User: The target is a DUF1934 domain-containing protein from Bacillus, possibly just one domain of it.

Target sequence: MMKNGVPVQIHVHNVIQQGDDQNVIEFWTTGYYSTKDGATYIQYEEEHDFGHVKSLLKWTENELYIMRSGAVKMRQRFIEQQQTISNYETQYGTFRLATLTKSLGISTNQTDNRGTLKVHYDLNIGEEKHVHTLTIEYKEEQS

Starting nanobody, numbered sequentially along the chain: QVQLVESGGGLVQPGRSLRLSCAASGYDIGGGHLAWYRQAPGKQRELVASIDYMLLKKYADSVKGRFTISRDNGKNTVYLQMNSLKPEDTAVYYCNVKAEKYWGQGTQVTVSS

Predicted starting complex, target first:
Amino acid sequence: MMKNGVPVQIHVHNVIQQGDDQNVIEFWTTGYYSTKDGATYIQYEEEHDFGHVKSLLKWTENELYIMRSGAVKMRQRFIEQQQTISNYETQYGTFRLATLTKSLGISTNQTDNRGTLKVHYDLNIGEEKHVHTLTIEYKEEQS
Amino acid sequence: QVQLVESGGGLVQPGRSLRLSCAASGYDIGGGHLAWYRQAPGKQRELVASIDYMLLKKYADSVKGRFTISRDNGKNTVYLQMNSLKPEDTAVYYCNVKAEKYWGQGTQVTVSS
């Protein structure tokens, strides 16, 4: 059960290379930041025309999880220089994802409740490979 | 008002290629799920190919390796490239967005010798 945390502004920027095609997914949202038992958590929610998605990021110094629930379901684990396997459930069926994390950079400032996560990874789905450069920035909302 | 207009269908011989287009208006395809379905006479509509909002692609087993779904956000258009067409690919092909809420009128693809 996730607790309420510090309100944060969140910026998500993901550059996705698929063969010769490049796509950028970028958005700003708000959510909550918290820490527990040596791990840091960011939670936010998205309303899409296909449904509501709740996203939870959990990380330690050497590991990141991205978990989504609601209109989709996913638990993706990132460990630098390792491949991990996860399932991603959608209205179209389930994908078996193979994630190879090439680099995982975490830069945080707990005094200001802000930070940057950078993840460079390969995502293999069947015979397709997607190359991701994901940057997530958060900072405490000013009241 | 959301409107989807499919085009590019036709009559072709087995082994040939067609490219279907679905032009969307009133709906921005850049943030949503996109899909192509088909329906042969007397059969239920079946998913052929999809791109989800995270850009992951899924294909029906019967078309893997032969069909490719793609999109062009600048033209607000979804494509289906159909290579090595077979008689069993004969169907009306429909573009679909927003979790099966919006459908086009469909475009007929007929593959026969």

All structures and outcomes here are predictions, and none has been checked by experiment.

What does Y53E+K98H do to the nanobody?

Expert: It ranks far worse than the starting design, which remains the template. In the template, the binder's Tyr53 in CDR2 rests against the target's His48, Phe50 and Val72, and its Lys98 in CDR3 lies against the target's Asp49. The variant has no reliable binding pose, so its contacts cannot be read, and either substitution could be responsible.

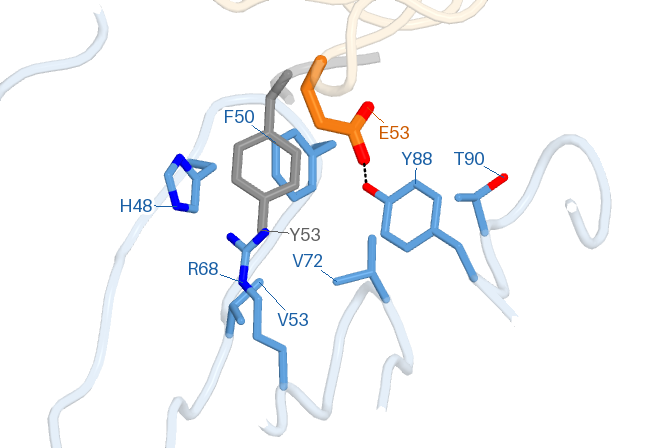
Y53E near the target's His48, Phe50 and Val72, with the old side chain in gray, the new one in orange and target residues in blue. These views use one predicted model apiece and draw its polar contacts as dashes; some don't hold up in repeat predictions, and the text doesn't count them.

User: And Y53E by itself?

Expert: This also ranks far worse, again without a dependable pose, so the glutamate alone is enough to unsettle this template. A likely reason is that the starting arrangement relies on the tyrosine ring to cover the target's Phe50 and Val72, which a smaller, charged side chain does poorly.

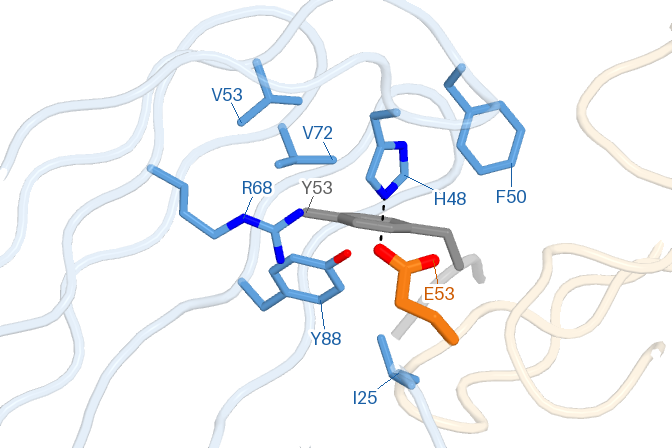
Y53E among the target's Ile25, His48, Phe50 and Val72.

User: What about M54R+K98H?

Expert: Predicted affinity is lower, and the template stays. The binder's Met54, in CDR2, sits against the target's Met74 and Tyr88. Arginine brings a positive charge to that largely nonpolar spot, while histidine at 98 gives up most of the charge beside the target's Asp49. Either might matter, but the variant's placement is too uncertain to tell.

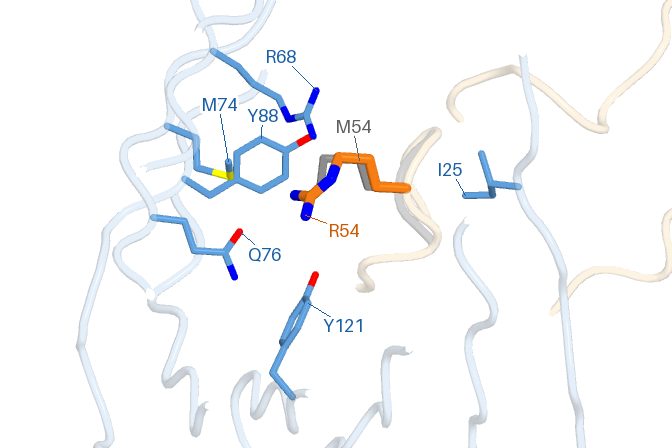
M54R with the target's Arg68, Met74 and Tyr88.

User: How does L34W+Y53T fare?

Expert: It ranks far below the template. The binder's Leu34, in CDR1, only grazes the target's Tyr92, and tryptophan adds considerable bulk there. Threonine at 53 removes the ring that meets the target's His48, Phe50 and Val72. No trustworthy pose emerges, and the two effects cannot be separated.

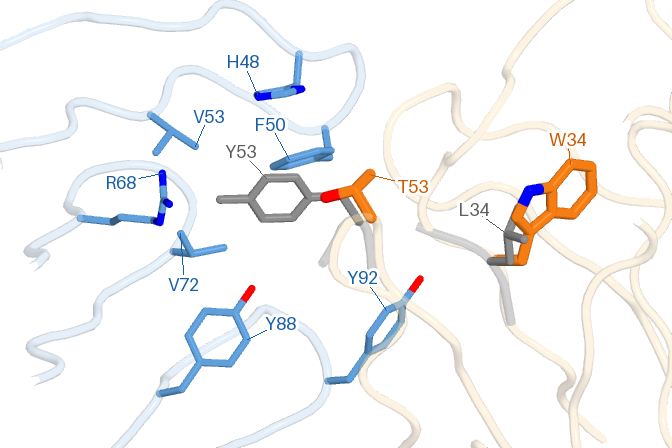
Y53T and L34W, with the variant overlaid on the earlier design's pose, near the target's His48, Phe50, Val72 and Tyr92.

User: What happens with Y27R+Y53K?

Expert: Predicted affinity is much lower. The binder's Tyr27, in CDR1, touches the target's Asp49 and hydrogen-bonds to it. Arginine could in principle pair with that aspartate, but the variant has no settled pose in which to check. Lysine at 53 also replaces the ring beside the target's Phe50, so the result says little about arginine alone.

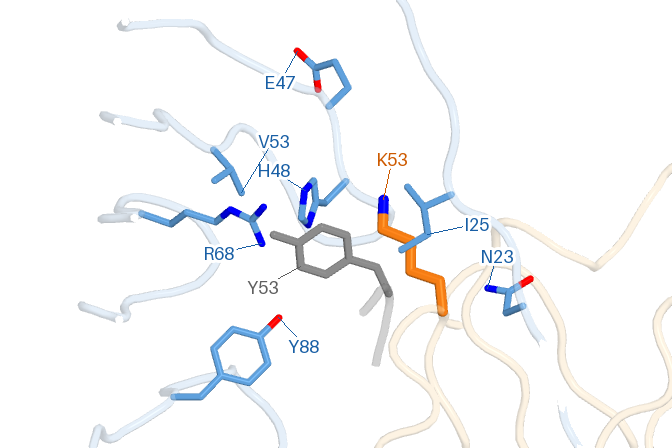
Y53K with the target's Ile25, His48, Arg68 and Tyr88.

User: And Y27L+L56F?

Expert: The pair ranks far worse, and its position on the target is unresolved. Leucine at 27 cannot make the tyrosine's hydrogen bond to the target's Asp49. The binder's Leu56, in CDR2, nestles against the target's Tyr88, Phe95 and Ile125. Phenylalanine is suitably hydrophobic for that patch, though its rigid ring may fit badly. Neither explanation is isolated here.

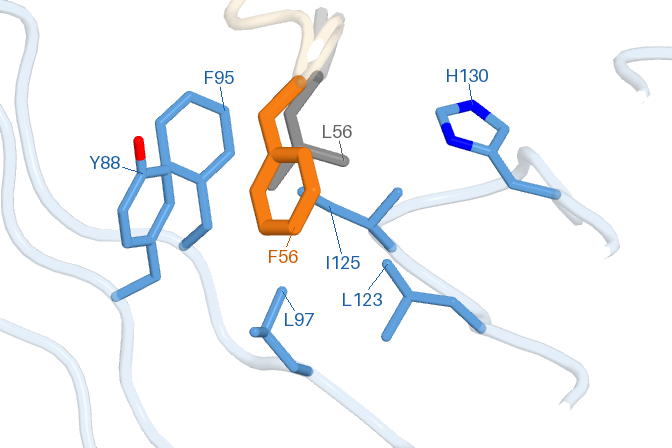
L56F beside the target's Tyr88, Phe95 and Ile125.

User: What does H33Q+S50D give?

Expert: A much lower predicted affinity, so the starting design is still the template. The binder's His33, in CDR1, contacts the target's Phe50, Gln91 and Tyr92, and its Ser50, in CDR2, also touches Tyr92. Losing a ring and adding a negative charge could each disturb these aromatic contacts, but there is no credible pose to confirm it.

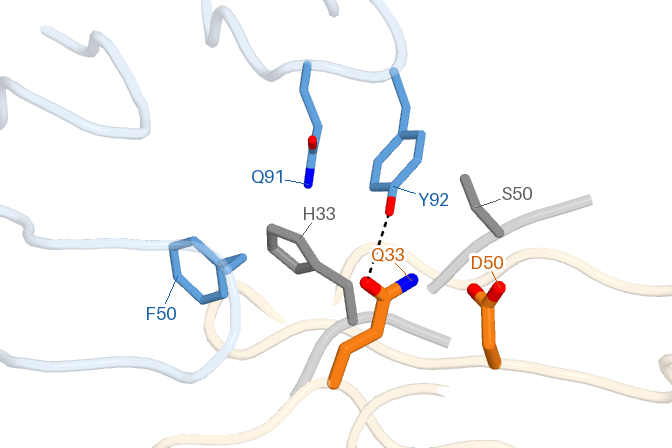
H33Q and S50D with the target's Phe50, Gln91 and Tyr92.

User: What about L56M+K58L?

Expert: This variant ranks better and becomes the template. The binder's Met56 keeps the leucine's contacts with the target's Tyr88, Phe95 and Ile125, and also reaches Leu97, Leu123 and His130. Nearby in CDR2, Leu58 lies against the target's Tyr92 and Phe95 as the lysine did, and adds Gly93. A flexible methionine and an uncharged leucine plausibly suit this hydrophobic surface, though the credit belongs to the pair.

Other contacts shift too. The backbones of the binder's Gly30 and Tyr53 now hydrogen-bond to the target's Asn23, and Tyr53 leaves the target's Val72 for Ile25. The binder's His33 and Ala99 lose touch with the target's Gln91 and Phe50, respectively.

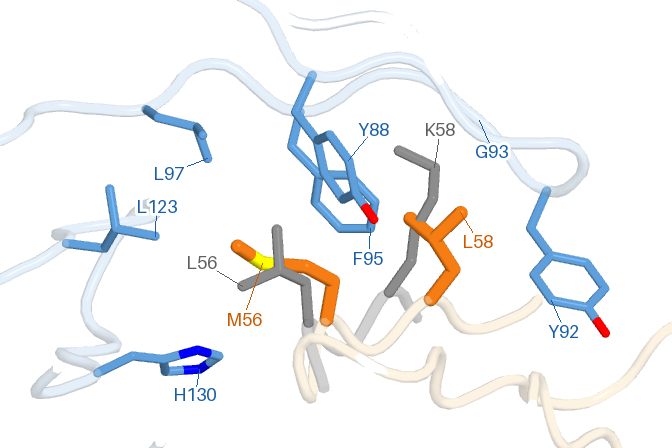
L56M and K58L with the target's Tyr88, Tyr92, Gly93, Phe95, Leu97, Leu123 and His130.

User: How does Y53F+L55K do on that template?

Expert: It ranks far worse, with no reliable pose. The binder's Tyr53 contacts the target's Ile25, His48 and Phe50, and phenylalanine keeps the ring while dropping the hydroxyl. The binder's Leu55, in CDR2, leans on the target's Ile16 and Asn23. Putting a charge beside that isoleucine is the more drastic change and may be the costlier one, but neither is tested alone.

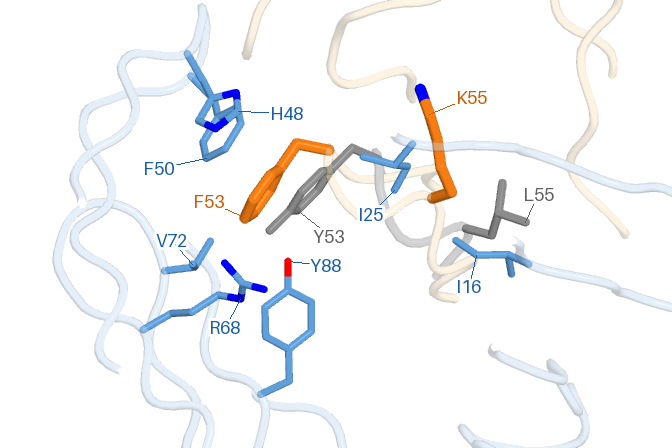
Y53F and L55K near the target's Ile16, Ile25, His48 and Phe50.

User: What about Y27L alone?

Expert: Predicted affinity is lower. The binder's Tyr27 hydrogen-bonds to the target's Asp49, whereas Leu27 finds no lasting contact with the target. The binder also loses the bond from Gly30 to the target's Asn23, along with the contacts of Ala35 and Leu47 with the target's Tyr92. Its Ala99 regains the target's Phe50, evidently without making up the difference. The tyrosine's reach and hydroxyl seem to help hold CDR1 in place.

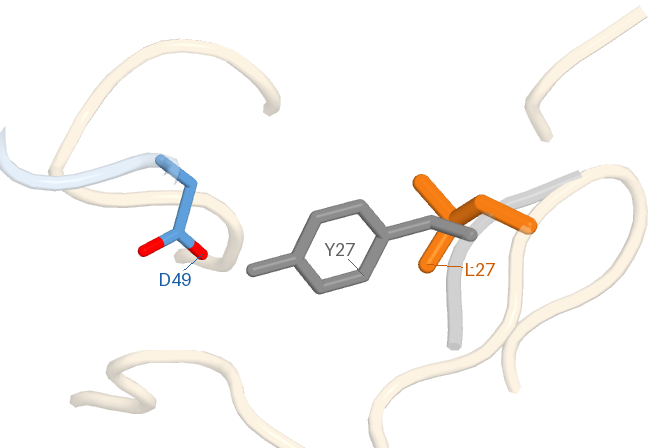
Y27L and the target's Asp49.

User: And Y27S+K57R?

Expert: That ranks far worse, and the template is unchanged. Serine has a hydroxyl but is probably too short, as it makes no stable contact where Tyr27 meets the target's Asp49. In CDR2, the binder's Lys57 forms a salt bridge with the target's Asp21, while Arg57 merely brushes Gln18, Asp21 and Glu128. Keeping the charge does not preserve the pairing in this variant.

The backbone bonds from the binder's Gly30 and Tyr53 to the target's Asn23 also disappear, as does Ala35's contact with the target's Tyr92. These losses apparently outweigh the contacts gained with the target's Ile25 and Phe50.

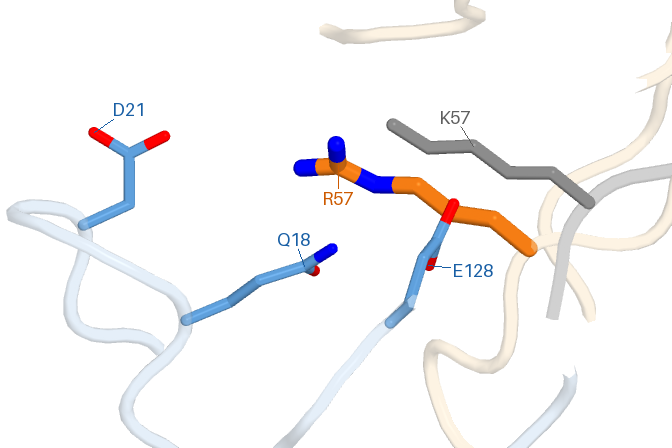
K57R with the target's Gln18, Asp21 and Glu128.

User: What comes of S50E+Y53V?

Expert: Predicted affinity is far lower, and the variant cannot be placed with confidence. Glutamate puts a larger, charged group where the binder's Ser50 touches the target's Tyr92. Valine at 53 is short and nonpolar, and may fail to span the target's Ile25, His48 and Phe50 as tyrosine does. Either could contribute.

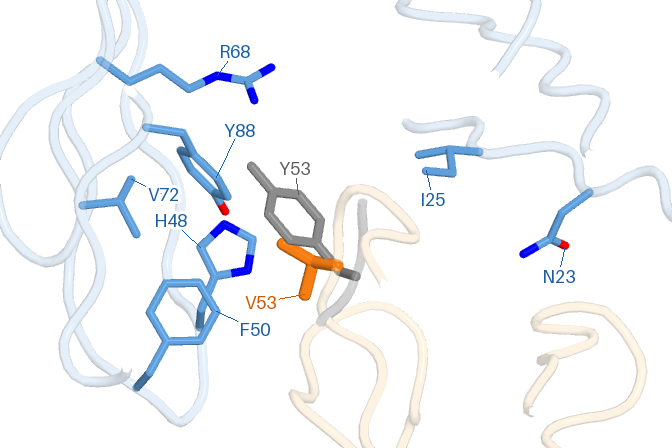
Y53V among the target's Asn23, Ile25, His48 and Phe50.

User: What does Y53E do on the current template?

Expert: Here it ranks better, and it is carried forward. The binder's Glu53 keeps the backbone hydrogen bond to the target's Asn23 and the contact with Ile25. It gives up Phe50 but hydrogen-bonds to His48, a natural partner for a carboxylate. Elsewhere, the binder's His33 gains contact and a backbone bond with the target's Asp49, and Lys57 bonds to the target's Gln18. The binder's Ala35, Leu47 and Ser50 come away from the target's Tyr92.

The same substitution ranks far worse on the starting design, and the two backgrounds differ only by L56M+K58L. That pair probably seats CDR2 so that position 53 no longer depends on a ring.

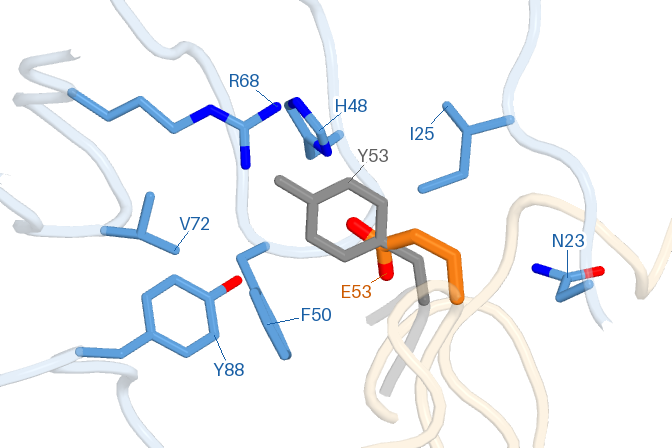
Y53E with the target's Asn23, Ile25, His48 and Phe50.

User: And M54R+K98H on this template?

Expert: Predicted affinity is higher, making this the new template, although the same pair ranks worse on the starting design. The binder's Met54 now lies against the target's Ile16 instead of Met74 and Tyr88, with a backbone bond to His130. Arg54 keeps Ile16, loses that bond and comes close to the target's Arg68, a like charge. The binder's His98 trades the lysine's salt bridge with the target's Asp49 for a hydrogen bond, and Leu58 picks up the target's Gly93 again. These contacts do not readily explain the gain, and neither substitution can be credited alone.

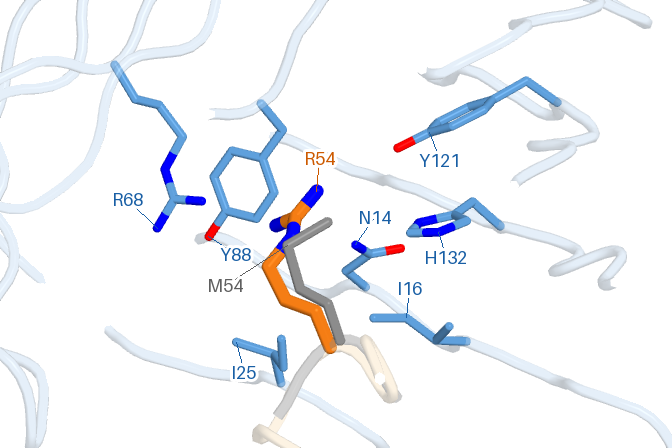
M54R with the target's Ile16, Ile25, Arg68 and Tyr88.

User: How about G30F+L55F?

Expert: It ranks far worse, so the template stands. The binder's Phe30, in CDR1, keeps the glycine's backbone bond to the target's Asn23 and adds side-chain contact with it. Phe55 retains the leucine's contacts with the target's Ile16, Asp21 and Asn23 and extends to Gln18 and Gln22. However, the binder's framework Arg71 loses its hydrogen bond to Asn23. The rings may crowd this mostly polar strand, so a wider contact surface need not mean a better fit.

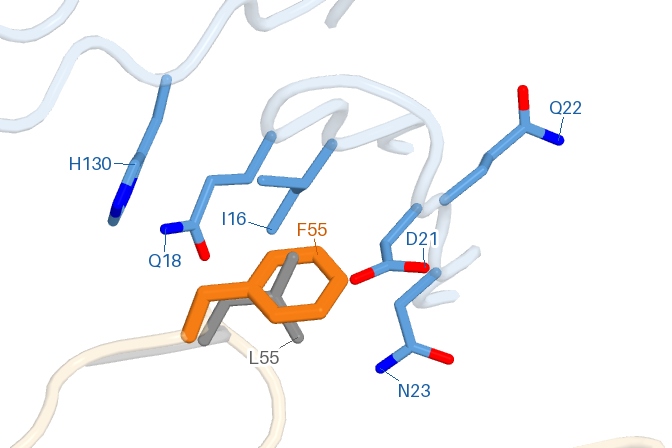
L55F with the target's Ile16, Gln18, Asp21, Gln22 and Asn23.

User: Which design is best overall, and what does this target want from a binder?

Expert: The best carries Y53E+M54R+L56M+K58L+K98H. It ranks far better than the start, and its predicted interface is moderately confident.

Its sequence is: QVQLVESGGGLVQPGRSLRLSCAASGYDIGGGHLAWYRQAPGKQRELVASIDERLMKLYADSVKGRFTISRDNGKNTVYLQMNSLKPEDTAVYYCNVHAEKYWGQGTQVTVSS

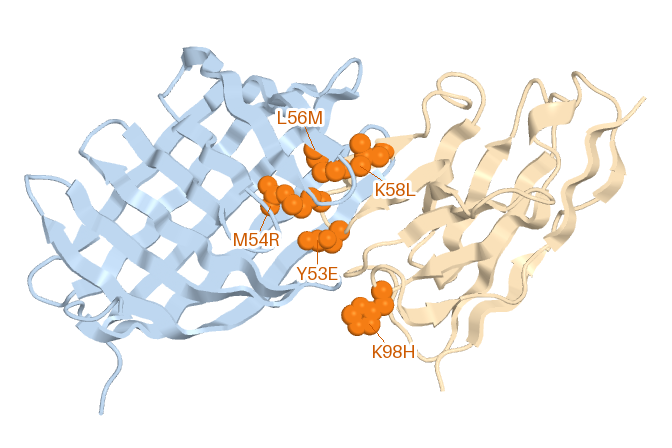
The whole final complex, with the target in pale blue, the binder in pale orange and the side chains that differ from the start as orange spheres.

The predictions favor a hydrophobic CDR2 surface with polar anchors around it. Methionine at binder position 56 and leucine at 58 together cover the target's Tyr88, Tyr92, Phe95 and Ile125, while Leu55 meets the target's Ile16. With Met56 and Leu58 in place, glutamate is favored at 53, where it bonds to the target's His48.

The target's Asp49 is served by hydrogen bonds from the binder's Tyr27, His98 and His33 backbone. The target's Asn23 bonds to the backbones of Gly30 and Glu53 and to framework Arg71 and Asn73. The binder's Lys57 links to the target's Gln18 and Glu128. Arg54 and His98 are supported only as a pair, and only on the later template.

The predictions disfavor shortening Tyr27 and, with weaker evidence because the substitutions come in pairs, acids at 50, lysine at 55, and phenylalanine at 30, 55 or 56. They also argue against judging a substitution apart from its neighbors, since the same change can rank worse on one template and better on another.